The target is a CHC2 zinc finger domain-containing protein from Negativicutes, possibly just one domain of it.

Target sequence: MRDPRMEAFVQQVRAGTDILAVVQSYVSLKRKGNRYWGCCPFHSEKTASFSVVPSEGFFYCFGCHAGGDAFKFLSLIEHITPFEAILRQAEQLGIERPARKRDAQVHI

Starting nanobody, numbered sequentially along the chain: DVQLVESGGGSVQAGGSLRLSCAASGRTSSIDAIAWFRQAPGKEREFVVAISWRDGDSSYADSVKGRFTISVDNAKDTVYLQMNSLKPEDTAVYYCAAAAPVGGSFSFIEYWGLGTQVTVSS

Co-folded model of the target and the binder:
């Protein structure tokens, strides 16, 4: 059974995460209307086939077919799990991870 | 489902022009963007250009900038690729592809056409 407080935590972190700010830490992007374009950081290319749609909260690359939300992006670029990406974003945003029935340390 | 059909390919002399069409049908409101790719014999498929389905913003490969122009006709659910100043190295099968986000997981589905041949003679 999924913990409702954990689900709320993930949603809070998602709502506070700006995918454009996250991606711009790694990729030079140029705005064209409602979309930002750049060279994909996940495969070798000189073309701007990688894009971020901030209003929709996703990225996509036609060149290598990678796509997803900010946590997927962080998981790919930092070589971590999506849950580890959520935890890192929560720390940066000052969002506390929910306590369980008793306070237990996270085990990997 | 989304279905994509390319048309407008053919043979031209160097310096000539062709206009390719990519007609989309089915759940076309789910499409985020359309891209053109091309594949010459013995080469890997390469990106040519992409266009945002809803707002028409585009991004071109350097090799085609200034020669190719992409546009979308929302009334016909069709993307056009105007190819001017064609060169022998533009010879390839041209494919259109659509990317559509899948809700809930922020995953994407790609739909591909079958391709149309473009041949540019010296």
């Amino acid at each position: 059974m999924r913990d409702p407080r954990m689900e709320a935590f993930v949603q809070q972190v998602r709502a506070g995460t700006d995918i454009l700010a996250v991606v711009q830490s790694y990729v030079s992007l140029k705005r064209k209307g409602n979309r930002y374009w750049g060279c994909c950081p996940f495969h070798s290319e000189k073309t701007a086939s990688f894009s971020v749609v901030p209003s929709e909260g996703f990225f996509y690359c036609f060149g290598c077919h990678a796509g997803g939300d900010a946590f997927k992006f962080l998981s790919l670029i930092e070589h971590i799990t999506p849950f580890e990406a959520i935890l890192r974003q929560a720390e940066q945003l000052g969002i506390e991870r929910p306590a369980r029935k008793r306070d237990a340390q996270v085990h990997i | 489902d989304v279905q994509l059909v390319e048309s407008g390919g053919g043979s031209v002399q160097a310096g000539g022009s062709l206009r390719l069409s990519c007609a989309a049908s089915g759940r076309t409101s789910s499409i985020d963007a359309i891209a053109w790719f091309r594949q010459a014999p013995g080469k890997e498929r390469e990106f040519v250009v992409a266009i945002s389905w809803r707002d028409g913003d585009s991004s071109y490969a350097d090799s085609v900038k200034g020669r190719f122009t992409i546009s979308v006709d929302n009334a016909k659910d069709t993307v056009y690729l105007q190819m001017n100043s064609l060169k022998p190295e533009d010879t390839a099968v041209y494919y259109c592809a659509a990317a559509a986000p899948v809700g809930g997981s922020f995953s994407f589905i790609e739909y591909w056409g079958l391709g149309t041949q473009v041949t540019v003679s010296s």

All structures and binding effects here are computed rather than measured, so they may be mistaken.

Trial 1 makes S105G in the binder's CDR3, and predicted affinity falls sharply. The serine has no steady contact with the target, yet the glycine variant has no reliable docked position. Lost contacts can't account for that, and the starting design remains the working design.

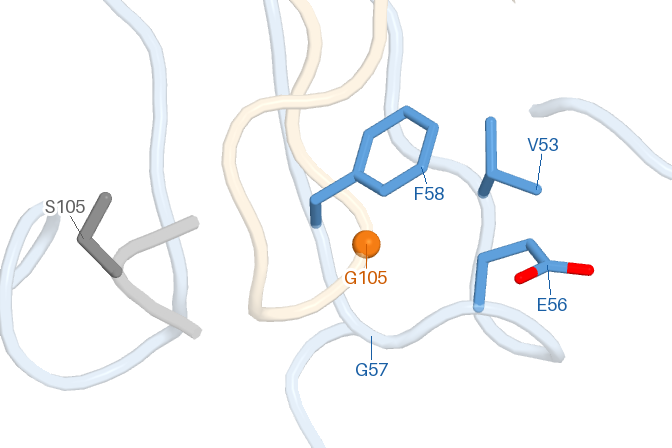
S105G overlaid on the earlier pose near target V53, E56, G57 and F58, with the old side chain gray, the new one orange and target residues blue. Dashes in these pictures mark polar contacts in a single prediction; some don't hold up in repeat predictions, and the text doesn't count them.

Trial 2, A33L in CDR1, gives a better predicted binder. Alanine touches only target F62, while leucine also reaches R35 and W37. The wider packing probably outweighs the losses: hydrogen bonds from the binder's D32 backbone and S52 to target R35, and binder A50's contact with F62. L33 joins the working design.

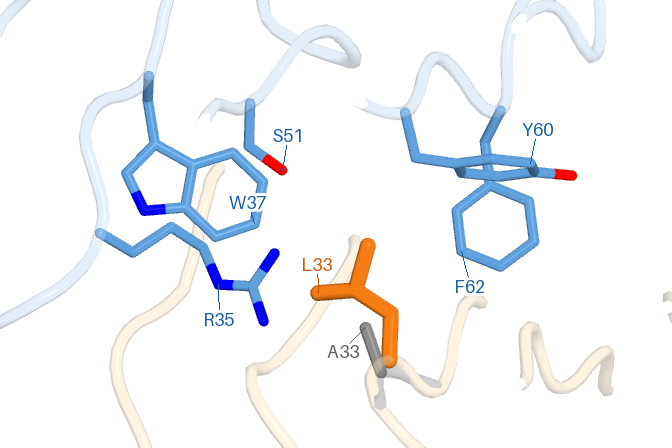
A33L with target R35, W37, S51, Y60 and F62.

Trial 3 tries S58L in CDR2, which is predicted to bind far worse. The serine's backbone hydrogen-bonds to target K32, and with leucine no dependable complex emerges. Leucine has the same backbone groups, so its bulk may be disturbing the local fit. S58 stays.

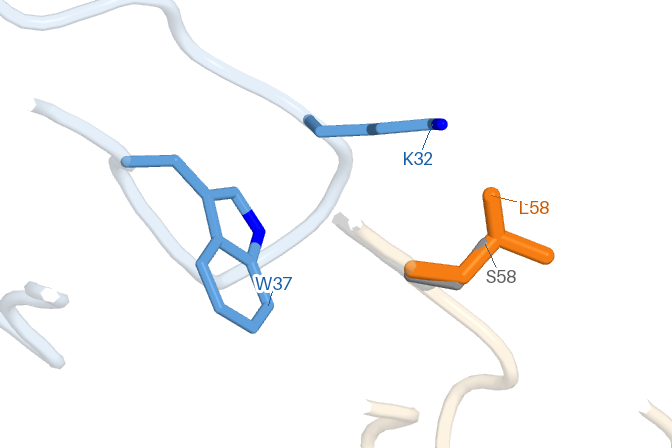
S58L with target K32 and W37.

In trial 4, P101V in CDR3 leaves predicted binding about the same. Proline and valine both rest against target F58, suggesting that either compact nonpolar side chain can serve. The working design keeps proline.

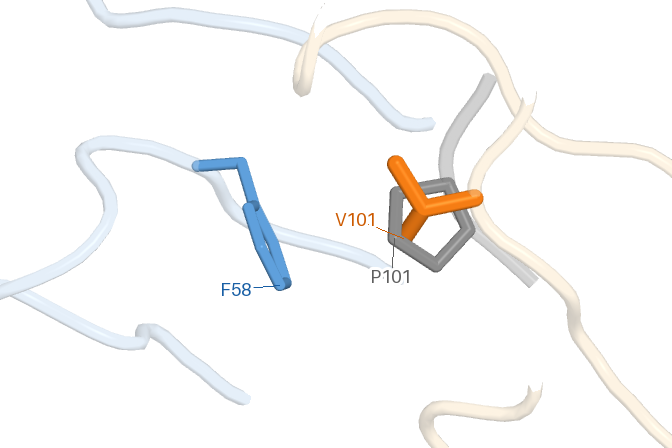
P101V beside target F58.

With I109L in CDR3, trial 5, predicted affinity drops steeply. The isoleucine makes no consistent target contact, but even this conservative swap leaves the binder's placement uncertain. The contacts offer no explanation, and the mutation is dropped.

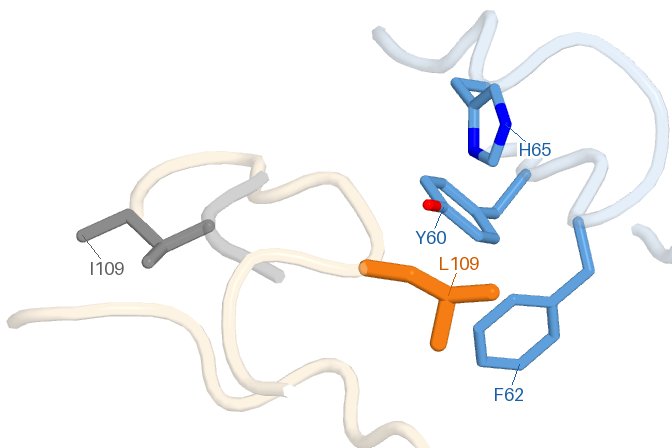
I109L overlaid on the earlier pose near target Y60, F62 and H65.

Trial 6 puts F108P into CDR3 and yields a much poorer predicted binder. The phenylalanine lies against target F58, Y60 and G67, whereas the proline variant has no convincing binding mode. Proline removes the aromatic ring and restricts the backbone, and either could be responsible. F108 is kept.

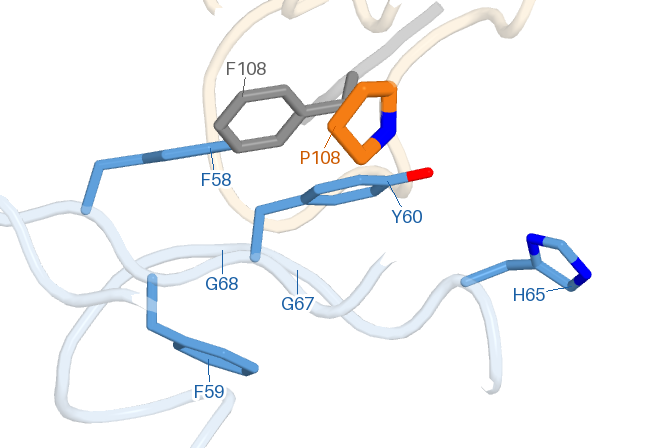
F108P with target F58, F59, Y60, H65, G67 and G68.

Trial 7 combines A50N in CDR2 with A99F in CDR3, and predicted binding is far weaker. Binder A50 sits against target W37, and A99 against target Y60 and F62. The double mutant cannot be placed reliably. Larger side chains may crowd these aromatics, though neither mutation can be blamed individually. Both alanines stay.

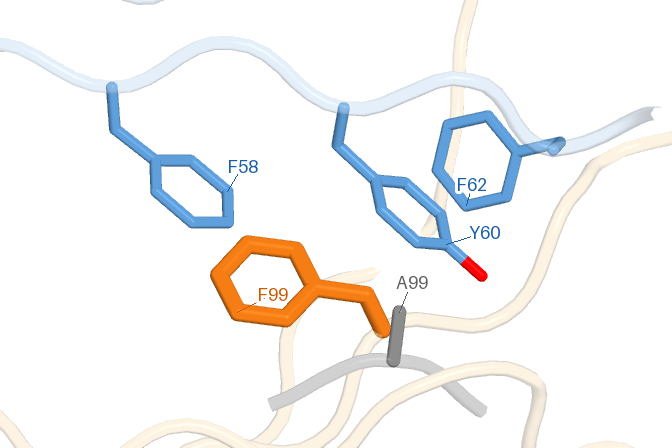
A99F with target F58, Y60 and F62.

Trial 8, L33W, is predicted to bind much worse. Leucine nestles among target R35, W37 and F62, while tryptophan gives no trustworthy docking. Its broad, rigid ring system plausibly fits this space poorly, so the working design is unchanged.

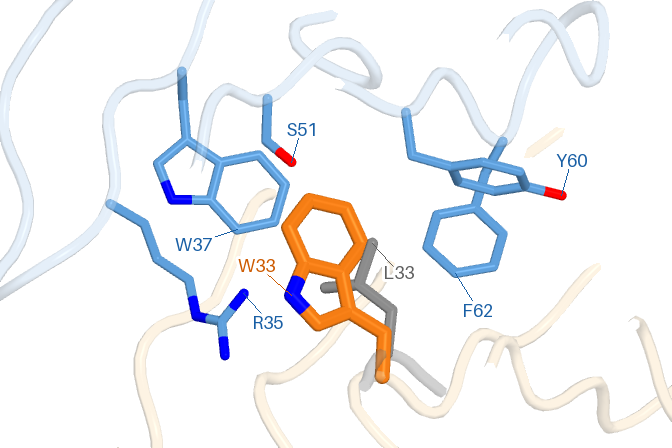
L33W with target R35, W37, S51, Y60 and F62.

Trial 9 pairs L33Y with D57E in CDR2, and predicted affinity falls a long way. Leucine's packing and binder D57's contact with target K32 give way to an uncertain complex. Tyrosine may share tryptophan's difficulty, but the longer acid at 57 could also contribute. Neither is kept.

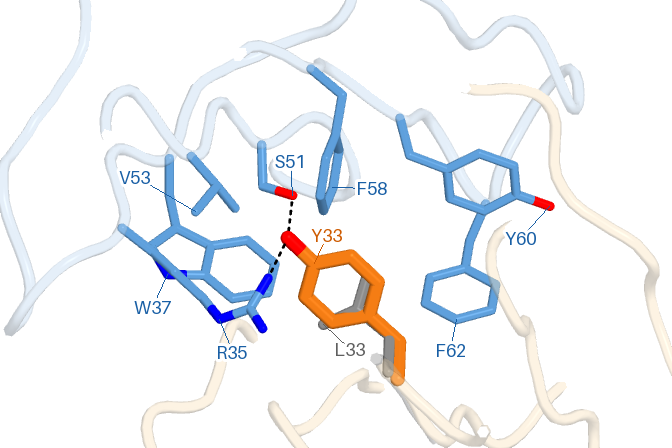
L33Y with target R35, W37, S51, V53, F58, Y60 and F62.

In trial 10, S105G and I109K together make predicted binding stronger. Neither original residue contacts the target steadily. G105 now just grazes target F58, G68 and D69, and K109 still has no lasting contact. Binder E110 picks up target F62, while binder F106 loses target D69.

These shifts don't clearly explain the gain. S105G alone fared badly in the starting design, but L33 is now present too, and I109K is not tested alone, so neither mutation gets sole credit. Both enter the working design.

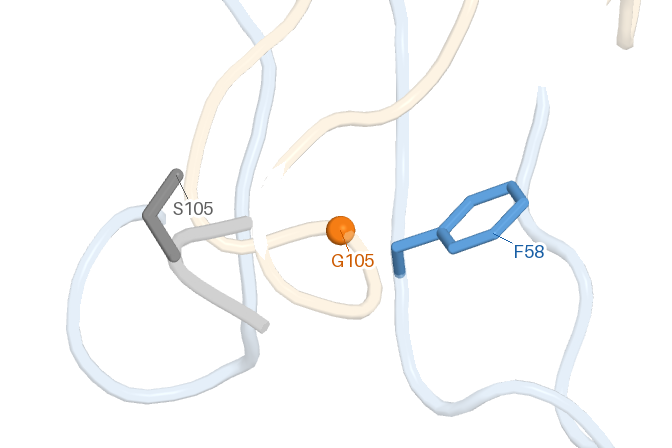
S105G near target F58, with the old binder overlaid on the new pose.

Trial 11 reverses a CDR1 charge with D32R, producing a far poorer predicted binder. The aspartate forms a salt bridge with target R35 and touches target F58. With arginine, no stable placement is found, likely because attraction to R35 turns into repulsion. D32 stays.

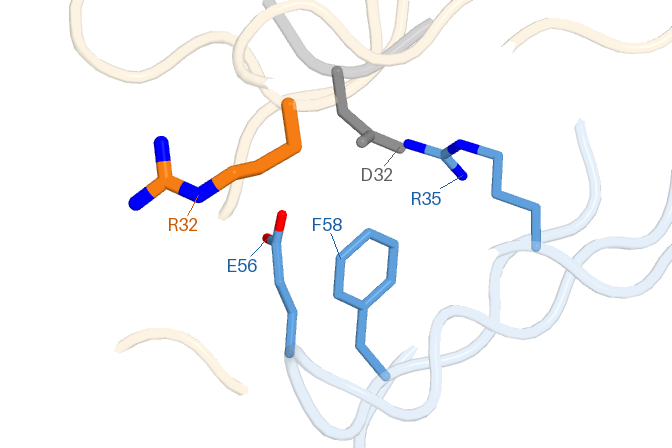
D32R with target R35, E56 and F58.

Predicted affinity falls with F108Y in trial 12. Tyrosine keeps the contacts with target F58, Y60 and G67 but loses F59. Binder D32 also leaves target F58, and binder E110 leaves target F62, although binder A50 regains it. The added hydroxyl may nudge the ring out of its preferred seat, and the working design retains phenylalanine.

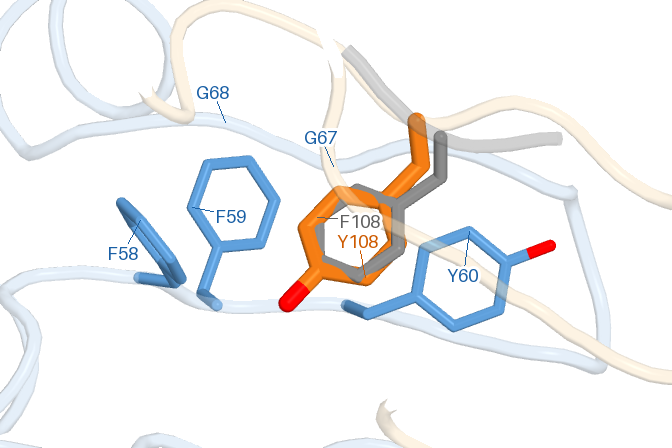
F108Y with target F58, F59, Y60, G67 and G68.

Trial 13 makes F106K in CDR3, and predicted affinity rises. The phenylalanine only brushes target G67 and G68, so there is little packing to give up. The lysine ends up near target R14, a like charge that would normally be unfavorable. Elsewhere, binder D57 gains a hydrogen bond to target W37, and binder E110 loses target F62. The new bond may help, but the contacts don't settle the cause. K106 is carried forward.

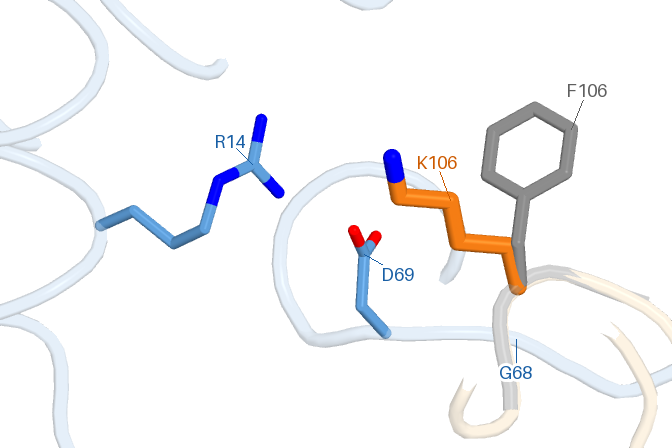
F106K with target R14, G68 and D69.

Trial 14, F108I, is predicted to bind worse. Isoleucine touches the same target residues, F58, Y60 and G67, but the hydrogen bond from binder D57 to target W37 disappears. Together with the proline and tyrosine results, this suggests that the site prefers a flat, wholly nonpolar ring. F108 remains.

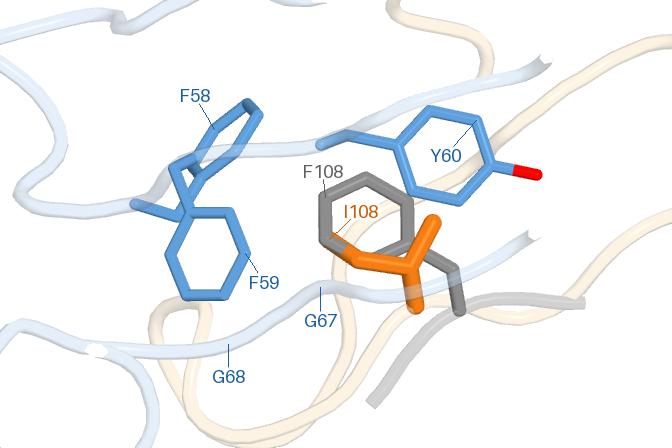
F108I with target F58, F59, Y60, G67 and G68.

For trial 15, E110F in CDR3, predicted binding is weaker. Glutamate both lies against and hydrogen-bonds to target Y60 and H65. Phenylalanine keeps the packing and adds target F62, but cannot make those bonds. Binder D57 and S59 also lose their hydrogen bonds to target W37 and the A48 backbone.

There are gains: binder D32 bonds to and touches target Y60, binder A97 reaches target F62, and K106 moves away from target R14. The lost polar contacts seem to matter more, and E110 is kept.

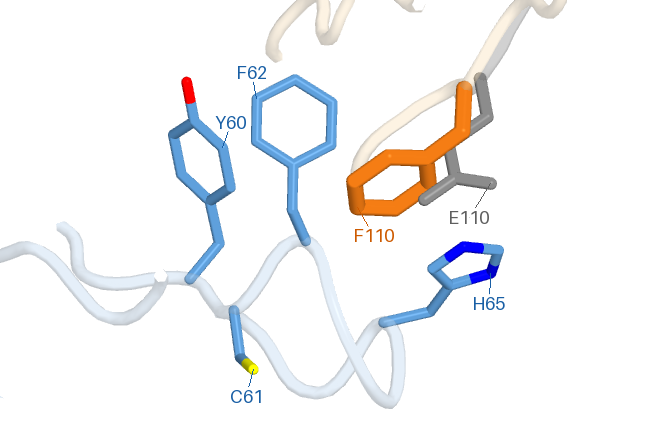
E110F with target Y60, C61, F62 and H65.

Trial 16 tests L33W in the updated working design, and it is a much poorer predicted binder. Leucine here contacts target R35, W37, Y60 and F62. This time tryptophan does dock, trading Y60 for target S51. Binder S52 comes against target R35, while binder D57 loses its bond to target W37. The large ring apparently fits only at a cost to the surrounding interface, so leucine stays.

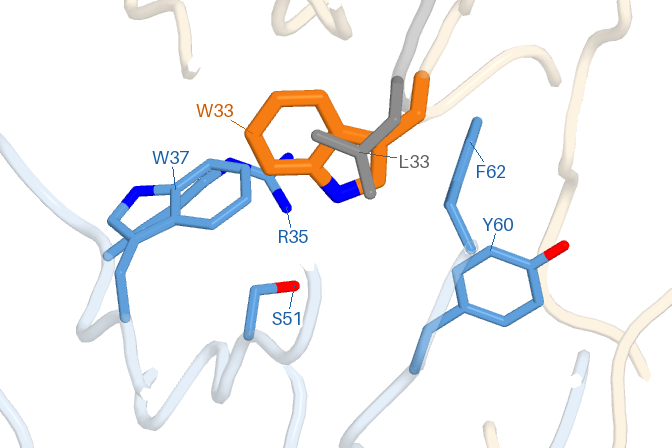
L33W with target R35, W37, S51, Y60 and F62.

The best design overall is the one from trial 13, carrying A33L, S105G, F106K and I109K. It is predicted to bind far better than the starting nanobody, with a confidently modelled interface.

Final sequence: DVQLVESGGGSVQAGGSLRLSCAASGRTSSIDLIAWFRQAPGKEREFVVAISWRDGDSSYADSVKGRFTISVDNAKDTVYLQMNSLKPEDTAVYYCAAAAPVGGGKSFKEYWGLGTQVTVSS

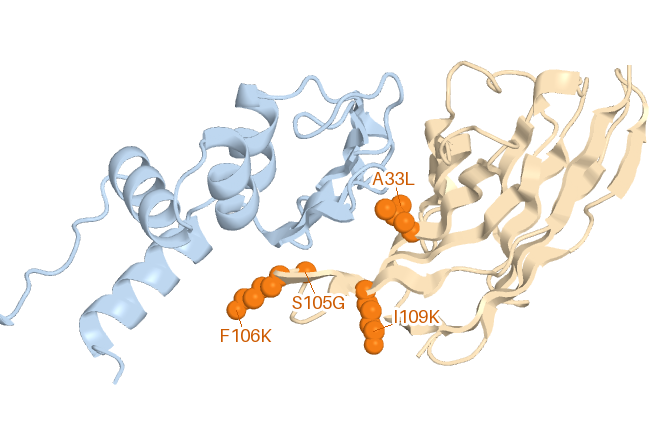
The final complex, with the target pale blue, the binder pale orange and side chains that differ from the start as orange spheres.

The predictions favor a binder that covers the target's aromatic surface of W37, F58, Y60 and F62 with well-sized nonpolar side chains. Leucine suits binder position 33 better than alanine or tryptophan, phenylalanine is the best residue tried at 108, and proline or valine serves at 101. Binder A50 and A99 seem best left small, though they were only changed together. The binder's A35, F37 and F47 also contact target F62 but are untested.

Around that core, the predictions favor an acid at binder position 32 facing target R35, and glutamate at 110 bonding to target Y60 and H65. In CDR2, binder D57, S58 and S59 supply hydrogen bonds to target W37, K32 and A48, respectively. Lysine at 106, and G105 together with K109, are favored for reasons the contacts leave unclear.

The changes to avoid, going by these predictions, are a bulky aromatic at 33, a positive charge at 32, leucine at 58, and swapping out F108 or E110. Positions 105 and 109 also call for care, since single mutations there sharply weaken predicted binding even though the original residues have no steady contact with the target.